The target is growth-regulated protein homolog beta isoform X1 from Latimeria chalumnae.

Target sequence: MSRGTSLALLALLLCAVIDSGEQRRCFCSRKISYVSVRQIKTLEIIHPSVDCDQMQIMAVLKTGSKICLDPNARMVKKVLRLLARKYQIS

Starting nanobody, numbered sequentially like the target: QVQLQESGGGLVQAGGSLRLSCAASGITGRVLYIAWYRQTPGKQRERIAIIYKGFPPAYVDSVKGRFTISRDDAKNTMYLQMNSLIPEDTAVYYCNLAEPRGSGTEKFWGRGTQVTVSS

This is the structural model for those sequences.
Amino acid sequence: MSRGTSLALLALLLCAVIDSGEQRRCFCSRKISYVSVRQIKTLEIIHPSVDCDQMQIMAVLKTGSKICLDPNARMVKKVLRLLARKYQIS
Amino acid sequence: QVQLQESGGGLVQAGGSLRLSCAASGITGRVLYIAWYRQTPGKQRERIAIIYKGFPPAYVDSVKGRFTISRDDAKNTMYLQMNSLIPEDTAVYYCNLAEPRGSGTEKFWGRGTQVTVSS
Repeated sequence: MSRGTSLALLALLLCAVIDSGEQRRCFCSRKISYVSVRQIKTLEIIHPSVDCDQMQIMAVLKTGSKICLDPNARMVKKVLRLLARKYQIS
Repeated sequence: QVQLQESGGGLVQAGGSLRLSCAASGITGRVLYIAWYRQTPGKQRERIAIIYKGFPPAYVDSVKGRFTISRDDAKNTMYLQMNSLIPEDTAVYYCNLAEPRGSGTEKFWGRGTQVTVSS
């Protein structure tokens, strides 16, 4: 009973996480106001949609770390302009 | 509260053009983004064009180069210029506006306007 209860609770928790649309559809919960262009390996811009009403700017750093950038921060806008001149951004 | 009204939809031949307008009233704060969506029966509503404050306009690939989103802040109106229309563009088109609200975002929608492209 008690160990079987632990498996049932885990399954319910997994279903709750899977059914939590905001957590799965909005990946960014914390946002950073600046990162050096030299530290960025890849960058993805996801515009608001019916599933997530936030603009999400996801950066994978050369260290392998994943961070979210604040689309409203002035320094983030500067980084994006520099990258746009050097690379295509979708 | 914000109210949005689309106009300019209708029937047009393939290869033709339409300009959709979205008049906004009741804007109380800064506009975070404006967007056009479209929906065909049996499919999810798709965002096809957007202007997020401080960013250039963005488009889905299927309309890039043919559609242009713009806005006239003095008239509180946004537009979608649709050129080189094809039958696959047939849909109900919705305008969408978002305002910041506390820690989140409040979204507003128009009632939609039908665009029908005949071959």

Every structure and outcome here is a computed prediction, and none comes from an experiment.

## Mutant 1

The starting nanobody is our template, the design to beat. Its Tyr33 rests on target Pro48, Phe55 on Met55, Ile57, Pro71 and Leu80, and Lys107 on Asp53. What does Y33I + F55Y + K107N do?

Prediction: The mutant binds far worse in the model, with no reliable placement on the target. Aromatic rings stack well on proline, so losing the ring at 33 may contribute.

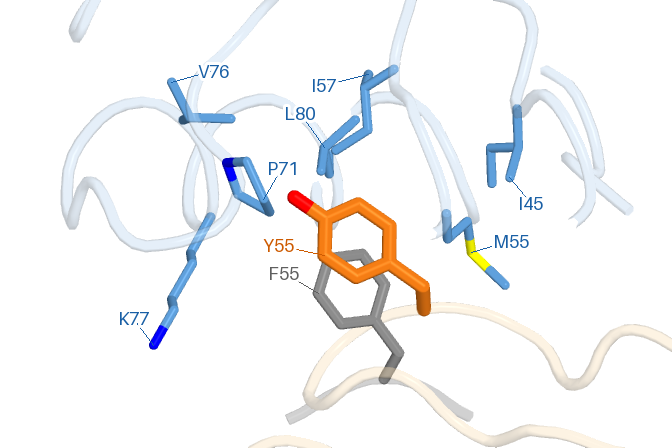
F55Y near target Met55, Ile57, Pro71 and Leu80, with old side chains gray, new ones orange and target residues blue. Throughout, dashed lines are the polar contacts of just the one model drawn; the text follows the consensus of the predictions, so the two can differ.

## Mutant 2

Binder Gly54 grazes target Lys77, Thr105 grazes Asp53, and Phe55 lies on the hydrophobic patch around target Met55. How does G54A + F55L + T105S fare?

Prediction: The modelled interaction gets much weaker, and no arrangement is convincing. Leucine may cover the patch poorly, or alanine may restrict a turn that needs glycine.

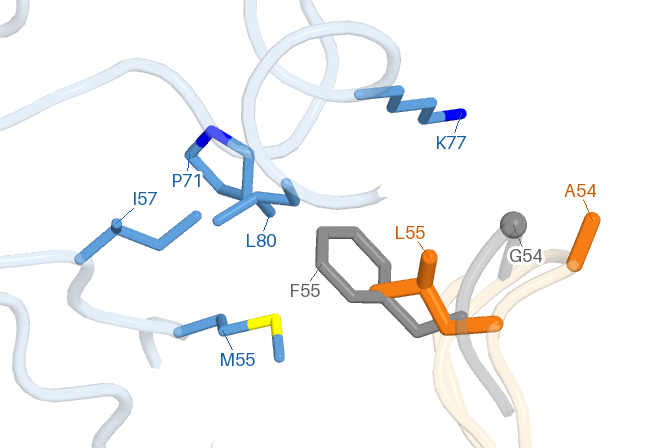
F55L and G54A near target Met55, Pro71, Lys77 and Leu80.

## Mutant 3

Take the same binder positions, facing target Lys77, the hydrophobic patch and Asp53. What about G54R + F55Y + T105D?

Prediction: It is predicted to bind far worse, without a dependable pose. Repulsion is plausible, since Arg54 would sit near the target's positive Lys77 and Asp105 near its negative Asp53.

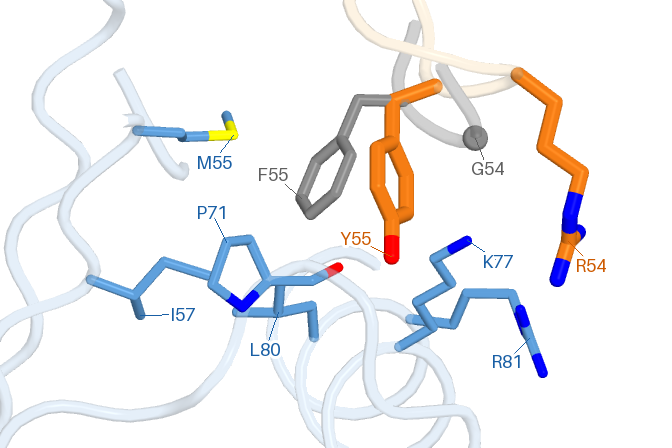
F55Y and G54R near target Met55, Lys77, Leu80 and Arg81.

## Mutant 4

In the binder's CDR1, Leu32 brushes target Asn72 and Tyr33 lies against Pro48. What follows from L32M + Y33W?

Prediction: The modelled interaction gets stronger, and this becomes the template. Trp33 keeps Pro48 and also reaches Asp53, while Met32 makes no lasting contact. The larger ring is the likelier cause, though neither change is tried alone.

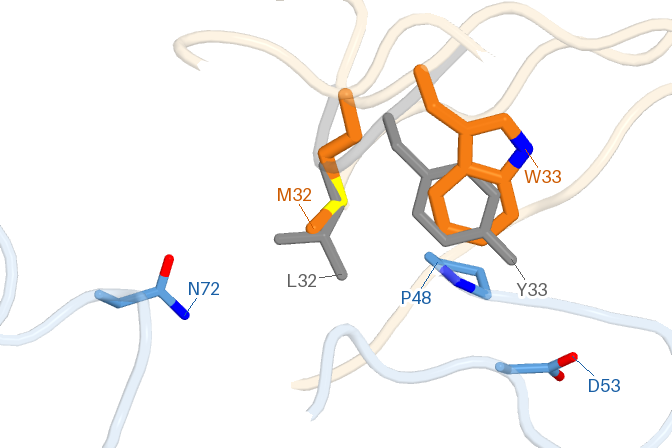
Y33W and L32M with target Pro48, Asp53 and Asn72.

## Mutant 5

Binder Trp33 spans target Pro48 and Asp53. In CDR2, Ile50 presses against target His47 and Pro48, and Pro56 skims His47. How will W33D + I50K + P56E do?

Prediction: Modelled binding is far worse, with no trustworthy pose. Charges probably suit the nonpolar ring of Pro48 badly, and Asp33 may repel target Asp53.

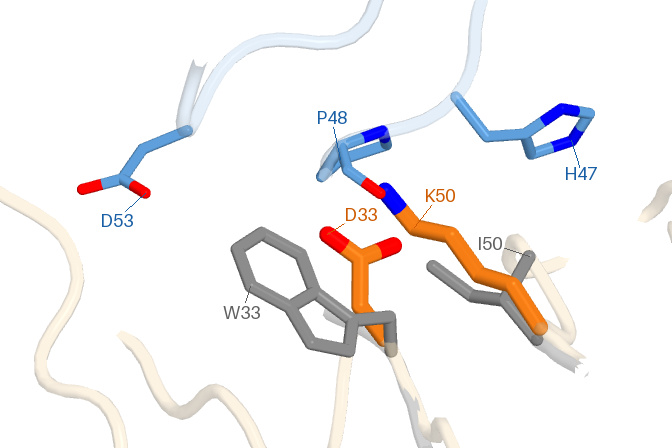
I50K and W33D beside target His47, Pro48 and Asp53.

## Mutant 6

Binder Trp33 touches target Pro48 and Asp53, and Tyr52 touches Pro48 and Met55. What is the effect of W33L + Y52F?

Prediction: The mutant is expected to bind much worse, and the model cannot place it confidently. Leucine may be too small a substitute for the ring, and the lost hydroxyl at 52 could also matter.

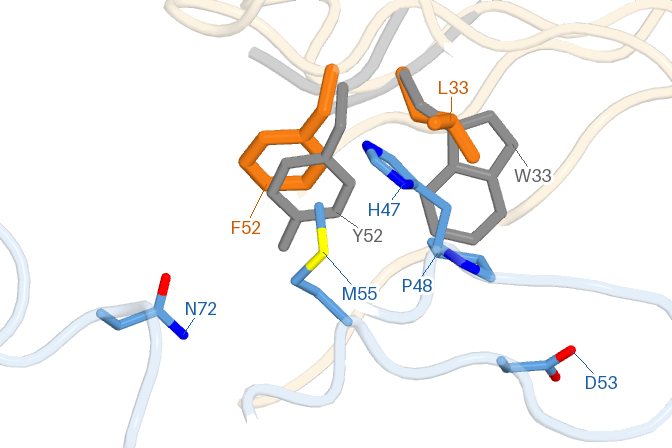
Y52F and W33L near target Pro48, Asp53, Met55 and Asn72.

## Mutant 7

Binder Lys53 and Glu106 have no stable target contacts, whereas Trp33 meets Pro48 and Asp53. Where does W33Y + K53V + E106D lead?

Prediction: The modelled interaction gets far weaker. Tyr33 holds Pro48 but misses Asp53, and Val53 and Asp106 remain unengaged. Contacts alone hardly explain so large a drop.

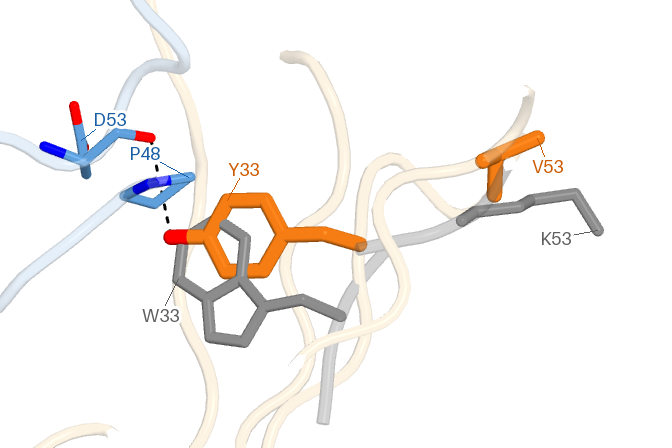
W33Y and K53V with target Pro48 and Asp53.

## Mutant 8

Binder Trp33 covers target Pro48 and Asp53, Phe55 lies on Met55, Ile57 and Leu80, and Lys107 in CDR3 forms a salt bridge with Asp53. What happens with W33Y + F55Y + K107R?

Prediction: It is predicted to bind better and takes over as the template. Tyr33 keeps both contacts and hydrogen-bonds to the Asp53 backbone. Tyr55 gives up Ile57, adds Pro71 and Lys77, and bonds to the Pro71 backbone. Arg107 still touches Asp53 but trades the salt bridge for hydrogen bonds to the backbone of target Ser49 and Val50.

Elsewhere, binder Tyr37 gains target Ser49, binder Arg47 swaps a hydrogen bond to His47 for packing against it, and Tyr52 leaves Pro48. The new backbone bonds probably help, but no single change can take the credit.

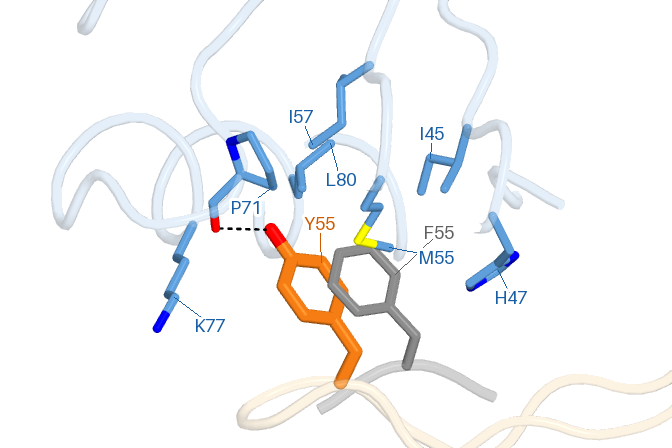
F55Y among target Met55, Ile57, Pro71, Lys77 and Leu80.

## Mutant 9

Binder Tyr52 touches target Met55 and bonds to Asn72, while Tyr55 covers the hydrophobic patch and bonds to Pro71. What comes of Y52N + Y55E?

Prediction: Binding is predicted to be far worse, and the pose is uncertain. These smaller polar side chains can still form hydrogen bonds, but presumably cannot replace the rings against target Met55 and Leu80.

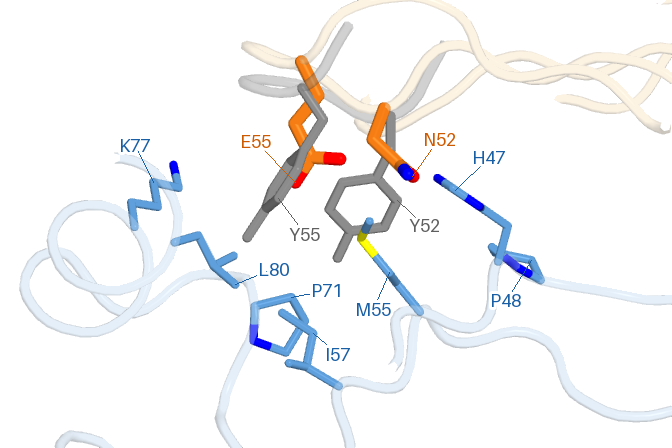
Y55E and Y52N near target Met55, Pro71 and Leu80.

## Mutant 10

Binder Tyr33 and Arg107 both touch target Asp53 and bond to the backbone of its loop. How does Y33I + R107Y compare?

Prediction: The modelled interaction weakens sharply, leaving no credible pose. Isoleucine has no hydroxyl to offer, and tyrosine is unlikely to reproduce arginine's fan of hydrogen-bond donors.

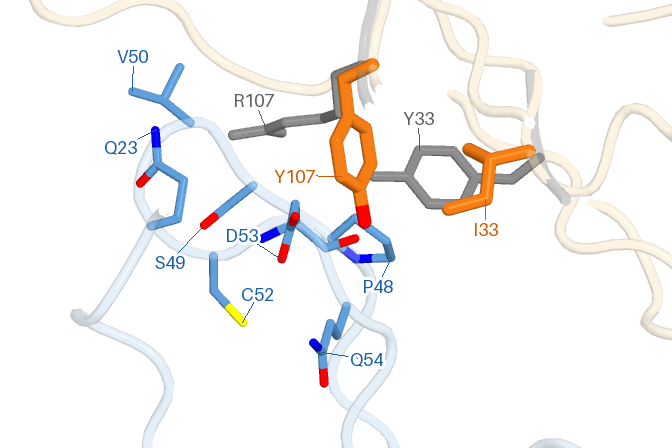
R107Y and Y33I beside target Pro48, Ser49, Val50 and Asp53.

## Mutant 11

Binder Tyr33 rests on target Pro48 and Asp53, Tyr52 on Met55, and Tyr55 on the patch around Pro71. What do you expect from Y33R + Y52K + Y55N?

Prediction: This mutant is predicted to bind far worse and finds no secure position. Any attraction between Arg33 and target Asp53 apparently cannot make up for the lost aromatic surface.

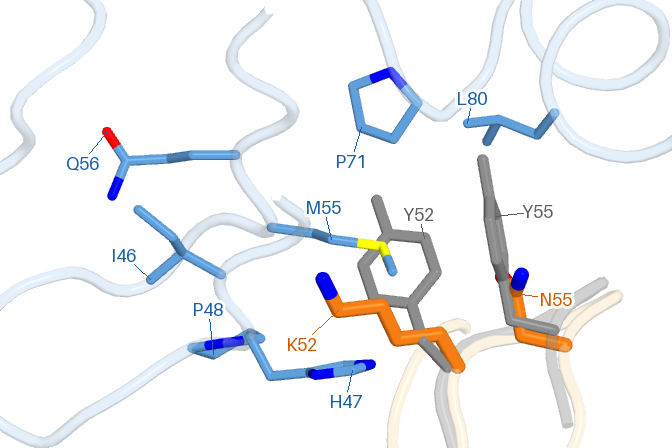
Y55N and Y52K near target Pro48, Met55, Pro71 and Leu80.

## Mutant 12

Binder Tyr55 bonds to the backbone of target Pro71, and Arg107 to that of Ser49 and Val50. What does Y55F + R107H bring?

Prediction: The modelled interaction gets much weaker. Phe55 still covers the patch, and His107 touches and bonds to Asp53, but those backbone bonds are gone. Binder Tyr33 also loses its packing on Asp53, Tyr37 on Ser49 and Arg47 on His47, though Tyr52 regains Pro48. This suggests the backbone bonds help seat the whole interface.

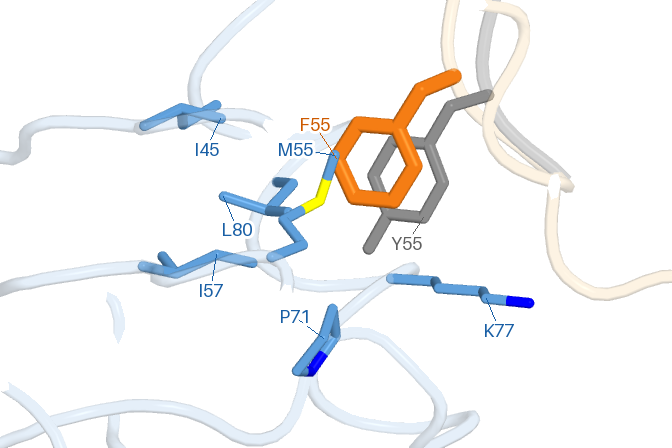
Y55F among target Met55, Ile57, Pro71 and Leu80.

## Mutant 13

Binder Ala58 sits against target His47, while Tyr33 and Arg107 grip the loop from Pro48 to Asp53. How does Y33L + A58L + R107I turn out?

Prediction: Computed binding is far worse, with no reliable pose. Aliphatic side chains at 33 and 107 cannot hydrogen-bond to the loop, and Leu58 may crowd His47.

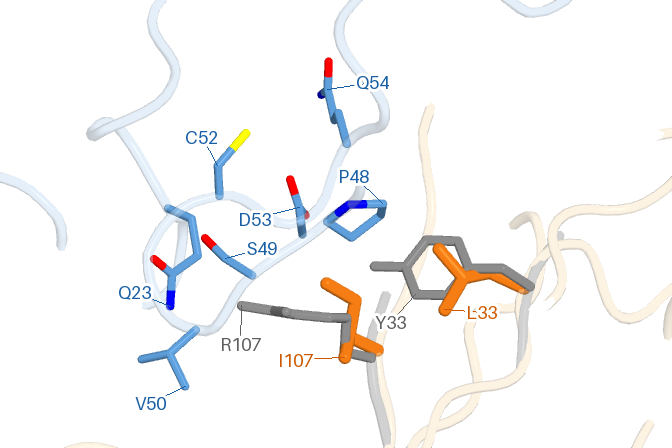
R107I and Y33L near target Pro48, Ser49, Val50 and Asp53.

## Mutant 14

Binder Arg30, Met32 and Lys53 make no persistent contact with the target. What is the result of R30S + M32L + K53S?

Prediction: It is predicted to bind better and becomes the template. Leu32 just reaches target Asn72, Ser53 brushes Lys77, and Ser30 stays clear. Such light contacts explain little, though shedding positive charge might ease the approach to Lys77.

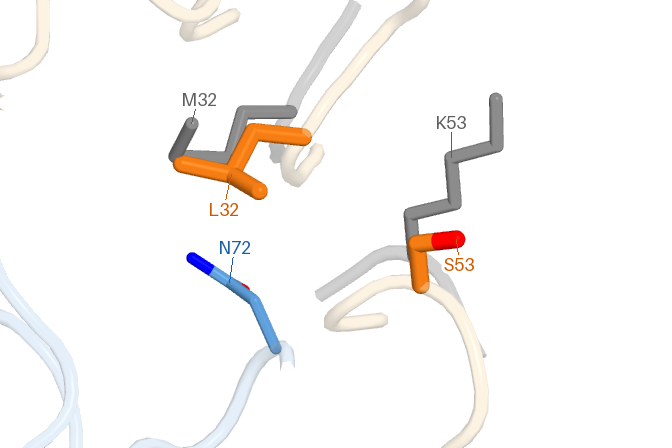
M32L and K53S with target Asn72.

## Mutant 15

Binder Tyr33 contacts target Pro48 and Asp53, Ile50 contacts His47 and Pro48, and Thr105 contacts Asp53. What about Y33I + I50Y + T105I?

Prediction: The modelled interaction is far weaker, and no placement is convincing. A ring at 50 may be too bulky, and isoleucine at 33 and 105 removes polar groups beside Asp53.

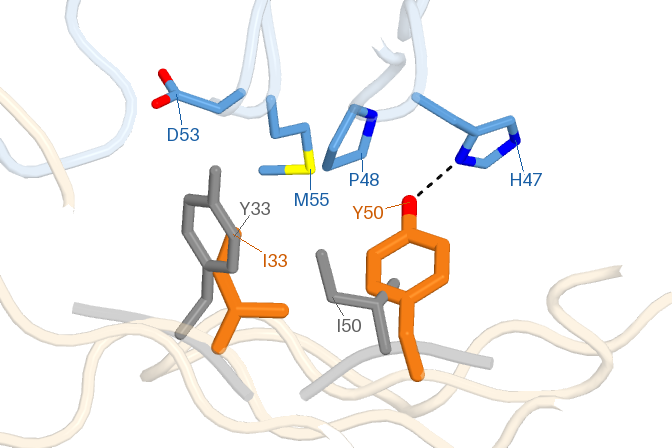
I50Y and Y33I near target His47, Pro48 and Asp53.

## Mutant 16

Binder Ser53 lightly touches target Lys77, and Tyr33 lies on Pro48 and bonds to Asp53. How does Y33L + S53P fare?

Prediction: It is expected to bind much worse, without a well-defined pose. Leucine lacks both the ring and the hydroxyl, and proline may distort CDR2.

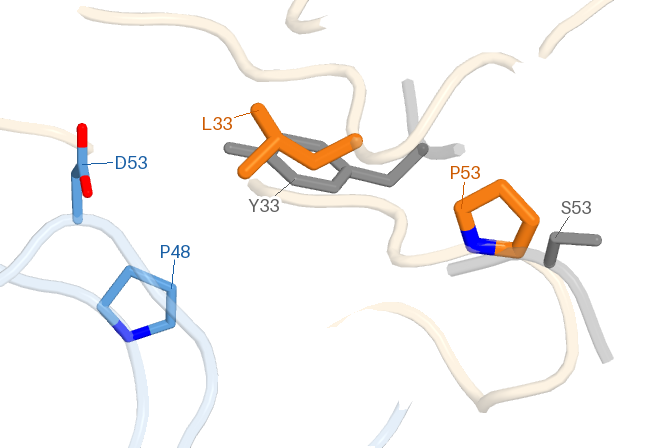
Y33L and S53P with target Pro48 and Asp53.

## What the predictions favor

The best design is mutant 14, which is predicted to bind far better than the start and has a confidently modelled interface. Its net changes are R30S + K53S + F55Y + K107R.

Final sequence: QVQLQESGGGLVQAGGSLRLSCAASGITGSVLYIAWYRQTPGKQRERIAIIYSGYPPAYVDSVKGRFTISRDDAKNTMYLQMNSLIPEDTAVYYCNLAEPRGSGTERFWGRGTQVTVSS

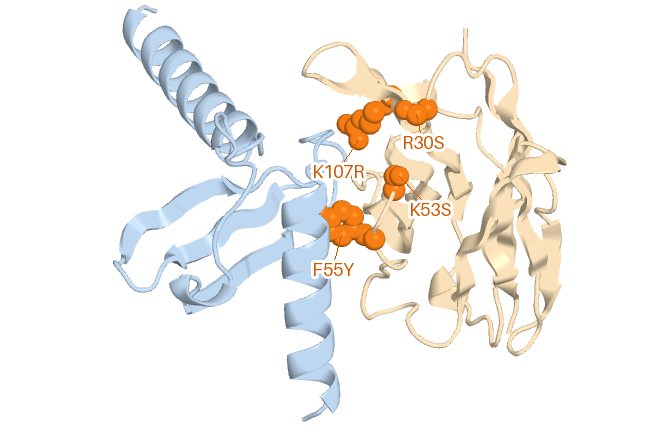
The final complex, with the target pale blue, the binder pale orange and side chains that differ from the start as orange spheres.

Along the target loop from His47 to Asp53, the predictions favor packing combined with backbone hydrogen bonds. Binder position 33 suits tyrosine or tryptophan over Pro48, and 107 suits arginine, which bonds to Ser49 and Val50. Compact Ile50 and Ala58 meet His47, and Thr105 meets Asp53. The framework's Tyr37, Gln44 and Arg47 also hold this loop, though they are never varied.

On the target patch of Met55, Ile57, Pro71 and Leu80, the predictions favor tyrosines at binder positions 52 and 55. Their rings cover nonpolar surface while they hydrogen-bond to Asn72 and the Pro71 backbone. Serines at 30 and 53 fit well at the edge.

Because the changes always come in groups, the warnings are inferences. The predictions argue against removing the rings at 33, 52 or 55, replacing Gly54 or Arg107, adding bulk or charge beside target His47 and Pro48, and placing like charges next to target Asp53 or Lys77.